# Designing a minibinder against a bacterial pyrophosphokinase

The target is 2-amino-4-hydroxy-6-hydroxymethyldihydropteridine pyrophosphokinase from Candidatus Hydrogenedentes.

Target sequence: MRVCLSLGSNLGDRLRNLRVALGALDSRVDVLLRTWSHAYVTQPLGDEEQPSFVNMAAEIETTLEPLELLHVAKAIEVALGRRPGERWGPRTIDIDIVLCGLTVLDTPTLTVPHKEFRNRAFVLVPLVEIAPEAVDPVTGCTVAELAARPAVGGLVSERLPETLEPLRLEPRRDRDG

Starting binder: MSELFERLLRELSESGDEDEEDRLLLAFIAMVLRFMDEFRRSGRKNDEDYERFYDTILSDAEEFRRAADEYRRERRRRR

The predicted pose of the binder on its target:
């Protein structure tokens, strides 16, 4: 199953948090990290009370069911310091499941596709970079078509110039001669 | 879990640089994910079971973070 994820951080070393989260996903035998976007600096409209976010998208291939993947994402979030009961503070890491192929789920625990991604630039802009042709099965639109709509809101102020290298348990060995 | 976690805390306290600290954090998270797999495989789980699991992870994560912060403070004081 191909899955599109949205990741974000606005607390601490935001890029490090993203690299660690990607590494944690990629550490699993049942997850293949296929591709990931550049990191993007994003802002709520005029909200200066919180640090800016850094957001990115990733595409994985997995044998996990969507609910199982949700629990993996939650475990990573908690391990990186997300506290239960913190409702509006800065976030060390957020990992959202946006699309699970053409799967549609609407349960109290999990909604797939993510119910609020279609109008959010901080989700769509990074996702367009890596999966512009991915289809939202609810609307029939591609990610690119969704991102082009006037209803898309939010400020993406900068694409950071380098892609993040996922953190590895072992240093990556040079493979190119 | 407790034995592996204590080993990670000890290695963190002996860490020489931030790159090793980052890899130990990743090792901690990989350990958490393996324990979640074991937790899931040991029987049916309801929402209360998951809440207890996450509370344990939060506690361990806070302990790991405190150890990392303490090590950083000690390193700065030696300078």

Nothing here has been measured at the bench: every structure and every effect on binding is a computed prediction.

## Helices 2 and 3 against the target

Round 1 makes the binder swaps I29→T/V32→I/R40→K, and the prediction suggests essentially unchanged binding. On helix 2, the smaller T29 keeps the target's A24 and A79, trading L80 for I76, while I32 reaches A79. K40 preserves the salt bridge to target E68, as another positive side chain can. Small gains and losses may cancel, and the starting design remains the current lead.

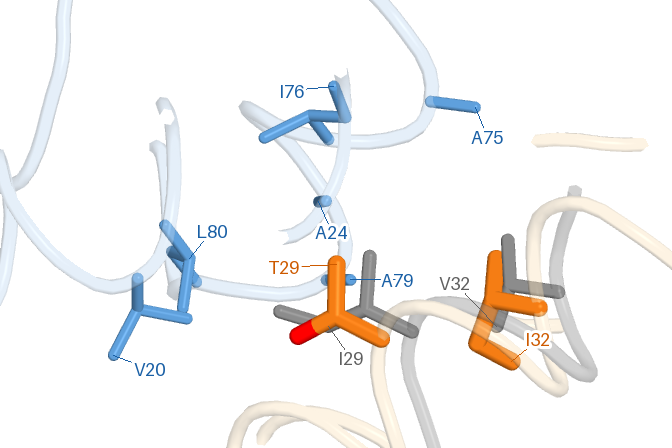
I29→T and V32→I near target A24, I76, A79 and L80, with old side chains gray, new ones orange and target residues blue. In every panel, a dashed line is a polar contact in that particular model; some don't hold up in repeat predictions, and the text doesn't count them.

Round 2 tries A30→I/L58→W, and versus the current lead this variant is predicted to be the stronger binder. A30 only grazed target S27, whereas I30 rests against both S27 and L169. On helix 3, W58 keeps leucine's contacts with target V78 and P84 and adds R83. Both larger side chains plausibly bury surface that was left open, though their shares cannot be separated. This design becomes the current lead.

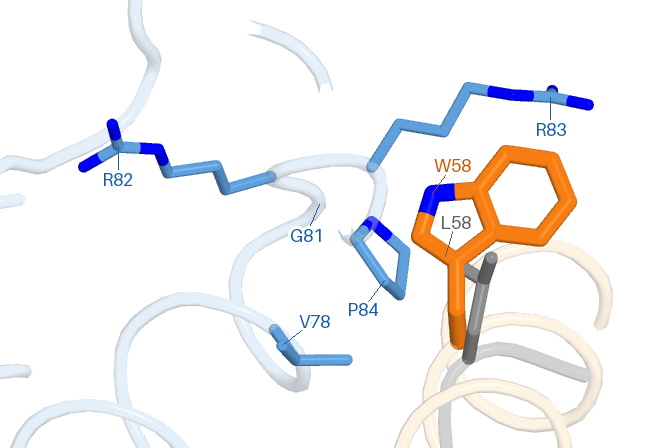
L58→W beside target V78, R83 and P84.

In round 3, with D22→Q/F28→M/L33→M installed, the design is expected to be an inferior binder. Neutral Q22 gives up the salt bridge to target R16, though it hydrogen-bonds to R19. M28 still meets target A79, while M33 loses V72. The lost charge pair or the more flexible methionines could be responsible, and the swaps are dropped.

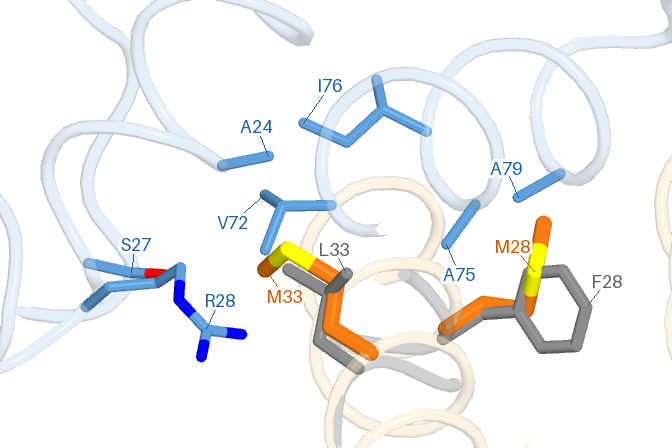
L33→M and F28→M with target A24, R28, V72, I76 and A79.

## Around target H71

What R40→K/Y50→N/R65→L produces in round 4 is much weaker predicted binding. K40 again pairs with target E68, and L65 only brushes P84. The short N50, however, leaves target H71, where the tyrosine ring used to lie. The binder's Y54 also loses its hydrogen bond to H71 and its contacts with K74 and A75. Losing Y50 is the likeliest cause, perhaps because it helps seat Y54. The current lead stays.

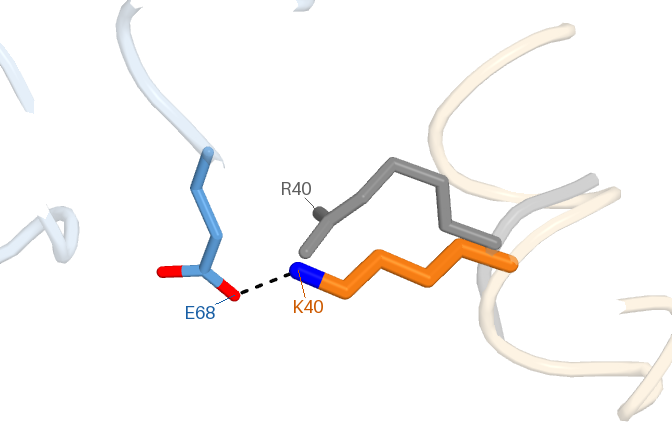
R40→K opposite target E68.

## The middle of helix 2

With L9→K/I29→V in round 5, the binder appears in the model to bind less tightly, so neither swap is kept. V29 touches target I76, A79 and L80 just as isoleucine did, and position 9, on helix 1, has no lasting target contact in either form. The contacts leave this result unexplained. One possibility is that lysine disturbs the binder's own fold where leucine supported it.

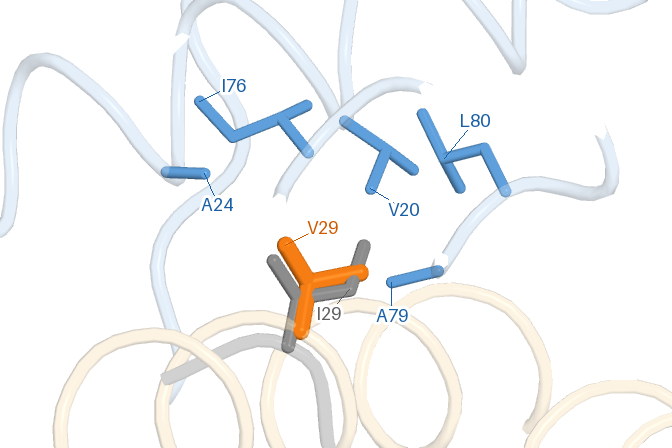
I29→V beside target I76, A79 and L80.

Round 6 changes the binder by L26→Y/F28→H/D37→V. The predicted outcome is a steep decline, with no reliable placement on the target, and the variant is discarded. In the current lead, L26 nestles among target G23, A24, L167, R168 and L169, F28 covers A79, and D37 pairs with R28. Tyrosine may be too bulky for that niche, histidine is more polar than phenylalanine, and valine cannot form a salt bridge. Any of these could contribute.

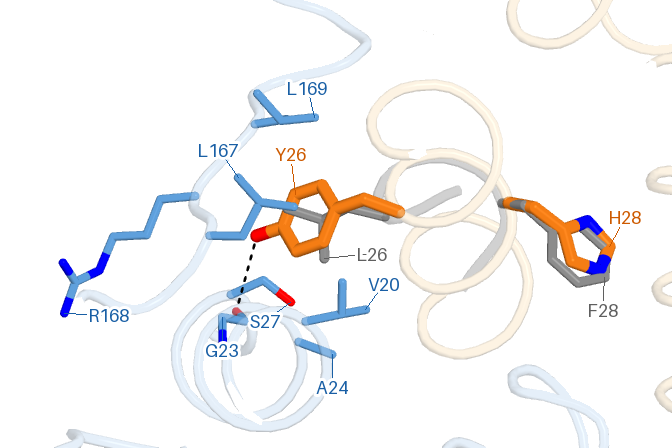
L26→Y and F28→H with target G23, A24, L167, R168 and L169.

## Helix 3, from target H71 to P84

Round 7 brings R40→K/D55→Q/W58→Y, and modelling suggests binding at about the same strength. Y58 spreads over target V78 and the loop from G81 to P84, hydrogen-bonding to R83. Q55 settles against P84, and K40 retains E68. A longer list of contacts need not mean a better design, and the current lead keeps W58. Either aromatic ring seems to suit this loop.

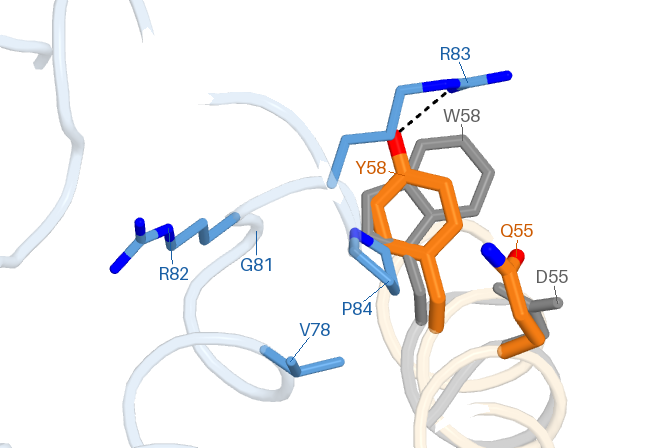
W58→Y and D55→Q by target V78 and the G81–P84 loop.

Round 8 introduces M36→I/Y54→L/I57→D, and compared with the current lead this is predicted to be by far the weaker binder. M36 lay against target H71 and V72, but I36 only skims H71 and A75. L54 cannot make tyrosine's hydrogen bond to H71 and loses most of its packing. Charged D57 abandons the nonpolar V78 and A79. The whole binder shifts, and W58 comes away from target R83 and P84, suggesting that these positions together hold it in register. The swaps are dropped.

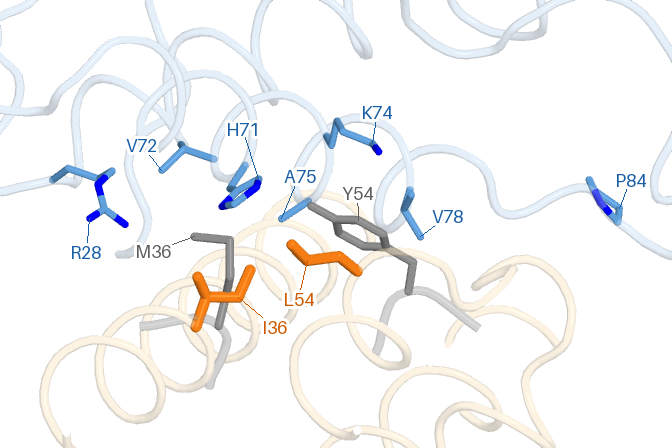
Y54→L and M36→I with target H71, V72, K74, A75 and V78.

## The surface around target A79

In round 9, with F28→M/V32→L/L33→R installed, the design is expected to prove a far inferior binder and is set aside. M28 still reaches target A79, but L32 hardly does. R33 leaves the hydrophobic V72 and I76 and lies by target S27 and R28, putting positive charge next to positive charge. The binder's I29 also loses I76 and A79, and its L25 loses L80. The arginine is a reasonable suspect, although it is not tested alone.

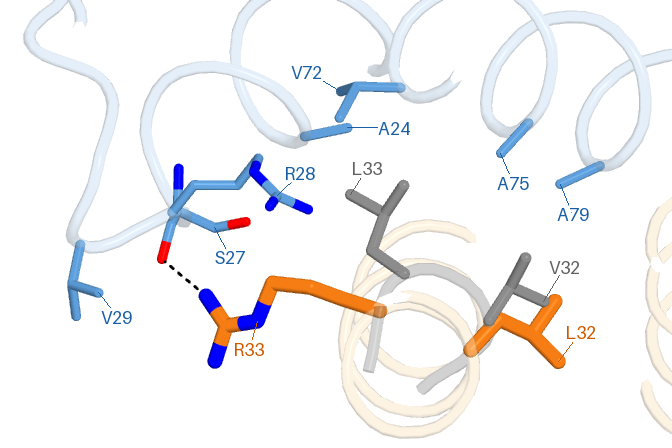
L33→R and V32→L with target S27, R28, V72 and A79.

What I29→V/F35→Y yields in round 10 is roughly unaltered predicted binding, so the current lead stands. V29 again holds target I76, A79 and L80, and position 35 stays out of contact. Valine therefore seems tolerable at 29, which points toward L9→K as the trouble in round 5, though the accompanying swaps differ.

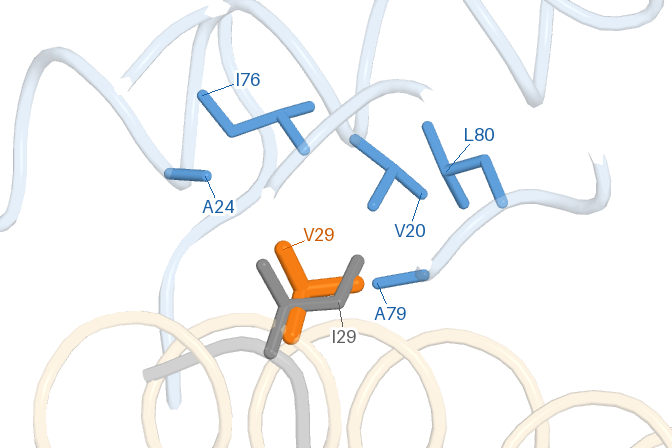
I29→V among target A24, I76, A79 and L80.

With D37→V/D47→P/A61→Y in round 11, the binder is predicted to bind far less tightly. No trustworthy docked arrangement emerges, and nothing is carried forward. A61 sat directly against target A79, where a tyrosine may not fit. Valine again removes the charge that paired with target R28, and proline could distort helix 3 at position 47, which only grazed target T109.

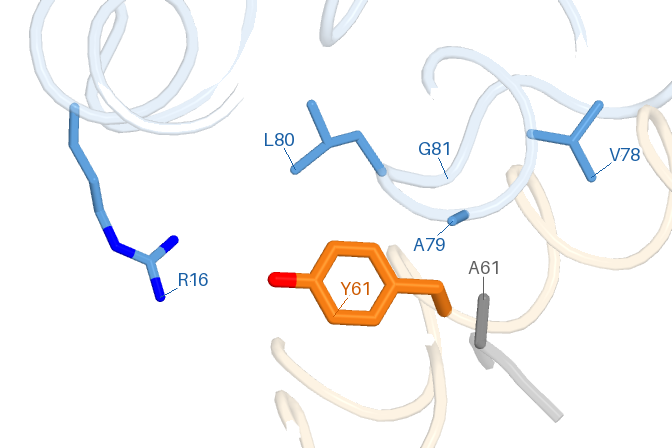
A61→Y, with the variant laid onto the earlier design's pose, near target V78, A79, L80 and G81.

Round 12 alters the binder by I29→Y/I30→P/A61→E. The computed outcome is a sharp decline, again without a dependable pose, and the current lead stays. Proline lacks the backbone NH needed in mid-helix, so it may bend helix 2 where I30 met target S27 and L169. Y29 is larger than anything tolerated at that position, and E61 would bring charge against the nonpolar target A79. The damage cannot be assigned to one swap.

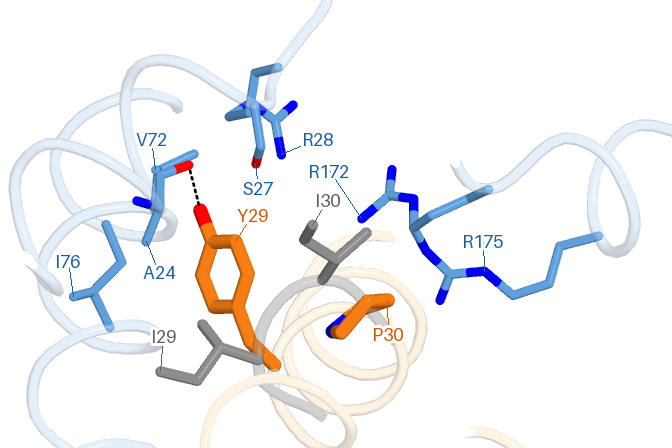
I29→Y and I30→P with target A24, S27, R28, V72 and I76.

Round 13 tests F28→Y/E62→Q, and the prediction points to poorer binding. Position 62 has no persistent target contact before or after. Y28 keeps only a glancing touch on target A79, while the binder's I29 loses I76 and its Y54 loses A75. The added hydroxyl may unsettle a close nonpolar fit, and the variant is not retained.

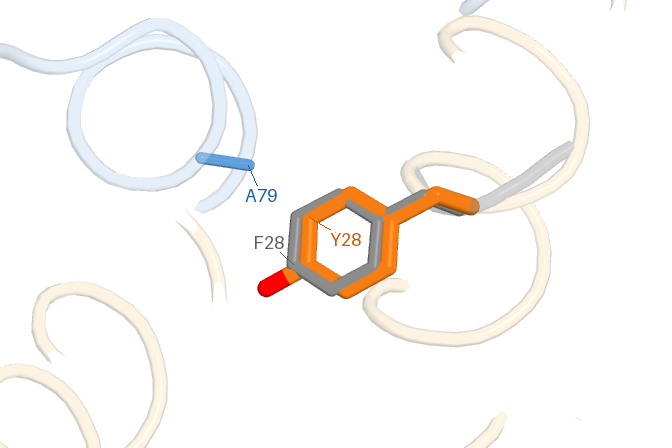
F28→Y next to target A79.

Round 14 tries V32→I/D55→E, and versus the current lead the variant is predicted to be about an equally good binder. I32 lets go of target A79 and just brushes A75, and the binder's I29 loses I76. The longer E55 reaches target P84. As in rounds 1 and 7, positions 32 and 55 seem to accept conservative swaps without clear benefit. The current lead is unchanged.

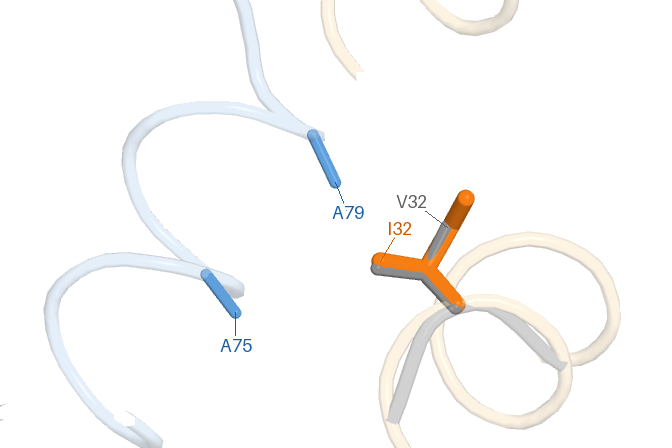
V32→I near target A75 and A79.

## The edges of the interface and the outer surface

In round 15, with R40→V/R44→E/Y71→A installed, the design is expected to be a superior binder, and it becomes the current lead. V40 gives up the salt bridge to target E68, and none of the new side chains holds a target contact. Elsewhere, the binder's E21 gains a salt bridge to target R16, and its M36 gains A75. Removing two arginines and adding a glutamate makes the binder more negative, which may suit this arginine-rich face of the target. That is an inference, and no single swap can take the credit.

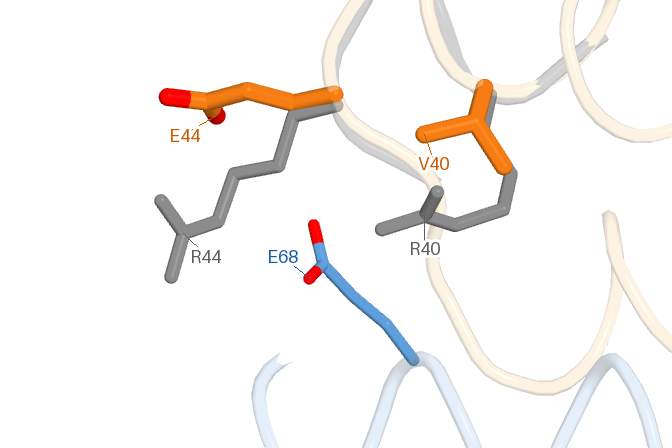
R40→V and R44→E with target E68.

What S59→G/R65→E gives in round 16 is much the same predicted binding, and the current lead stays. Neither helix 3 position engages the target before or after. The binder becomes more negative again without benefit, so net charge is at best a partial explanation for round 15.

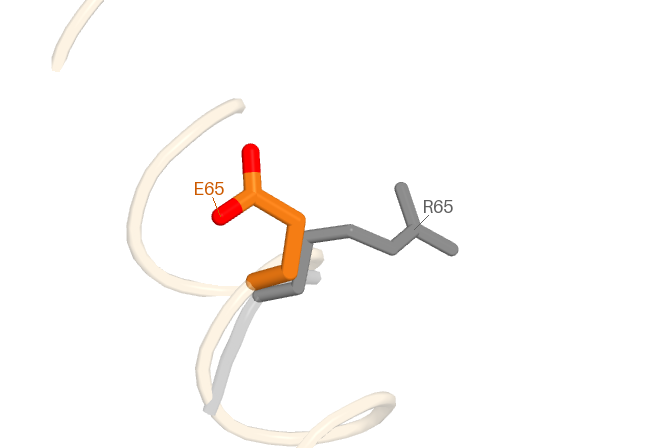
R65→E, with no target residue close enough to draw.

With E51→R/D69→N in round 17, the binder appears in the model to bind about as tightly. Both positions are on helix 3 and stay clear of the target, which probably explains why their charges matter so little. The swaps are not adopted.

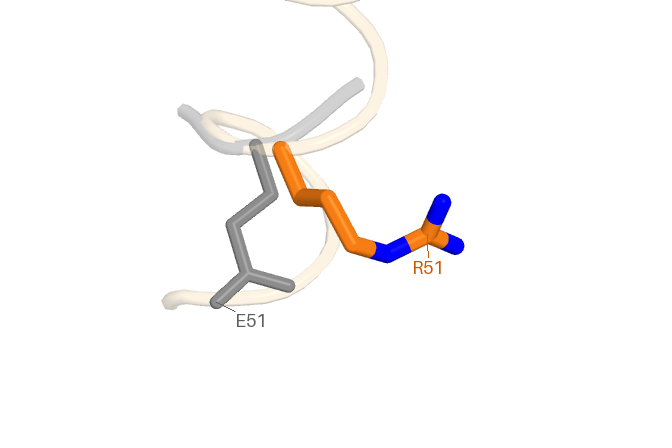
E51→R, with no target residue near enough to show.

Round 18 changes the binder by L33→E/D37→W. The predicted outcome is a decline, and the current lead holds. E33 hydrogen-bonds to target S27 and stays against R28, but loses leucine's contacts with A24, V72 and I76. W37 forfeits the salt bridge to R28 and finds no replacement. The new polar contact apparently cannot repay these losses.

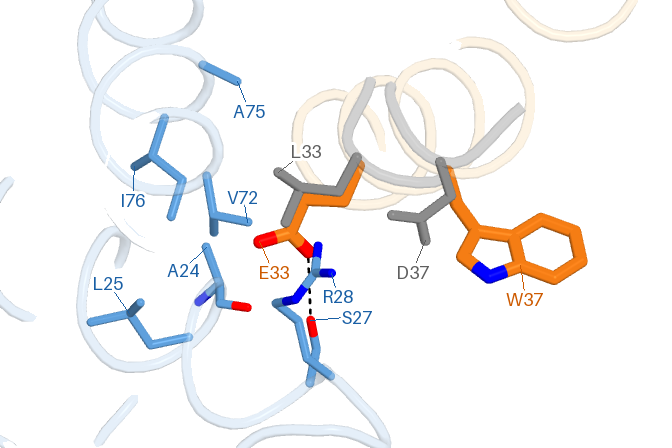
L33→E and D37→W with target A24, S27, R28, V72 and I76.

## What this target wants from a binder

The best design is the one from round 15, carrying A30→I/L58→W and R40→V/R44→E/Y71→A. It is predicted to bind far better than the starting design, through a confidently modelled interface.

Final binder: MSELFERLLRELSESGDEDEEDRLLLAFIIMVLRFMDEFVRSGEKNDEDYERFYDTIWSDAEEFRRAADEARRERRRRR

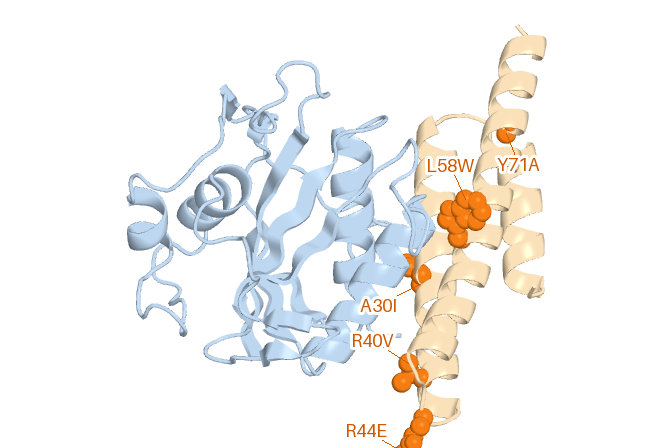
The final complex, with the target pale blue, the binder pale orange and side chains that differ from the start as orange spheres.

The predictions favor a hydrophobic face on helix 2. The binder's L25, L26, I29, I30 and L33 cover the target from V20 to S27, along with V72, I76, L80 and the L167–L169 loop, while F28 lies over A79 and M36 meets H71, V72 and A75. Position 29 seems to tolerate valine or threonine, whereas every variant replacing F28 or L33 fares worse.

On helix 3, they favor tyrosines at 50 and 54 against target H71, a nonpolar I57 and a small A61 against A79, and an aromatic ring at 58 against V78, R83 and P84. At the rim, they favor acidic residues facing target arginines: E21 and D22 for R16, and D37 for R28. The salt bridge to target E68 looks dispensable.

The predictions argue against charge at binder positions 9, 33 or 57, bulky rings at 26, 29 or 61, and proline within the binding helices. Because the swaps always come in groups, these preferences are firmer as a pattern than for any one residue.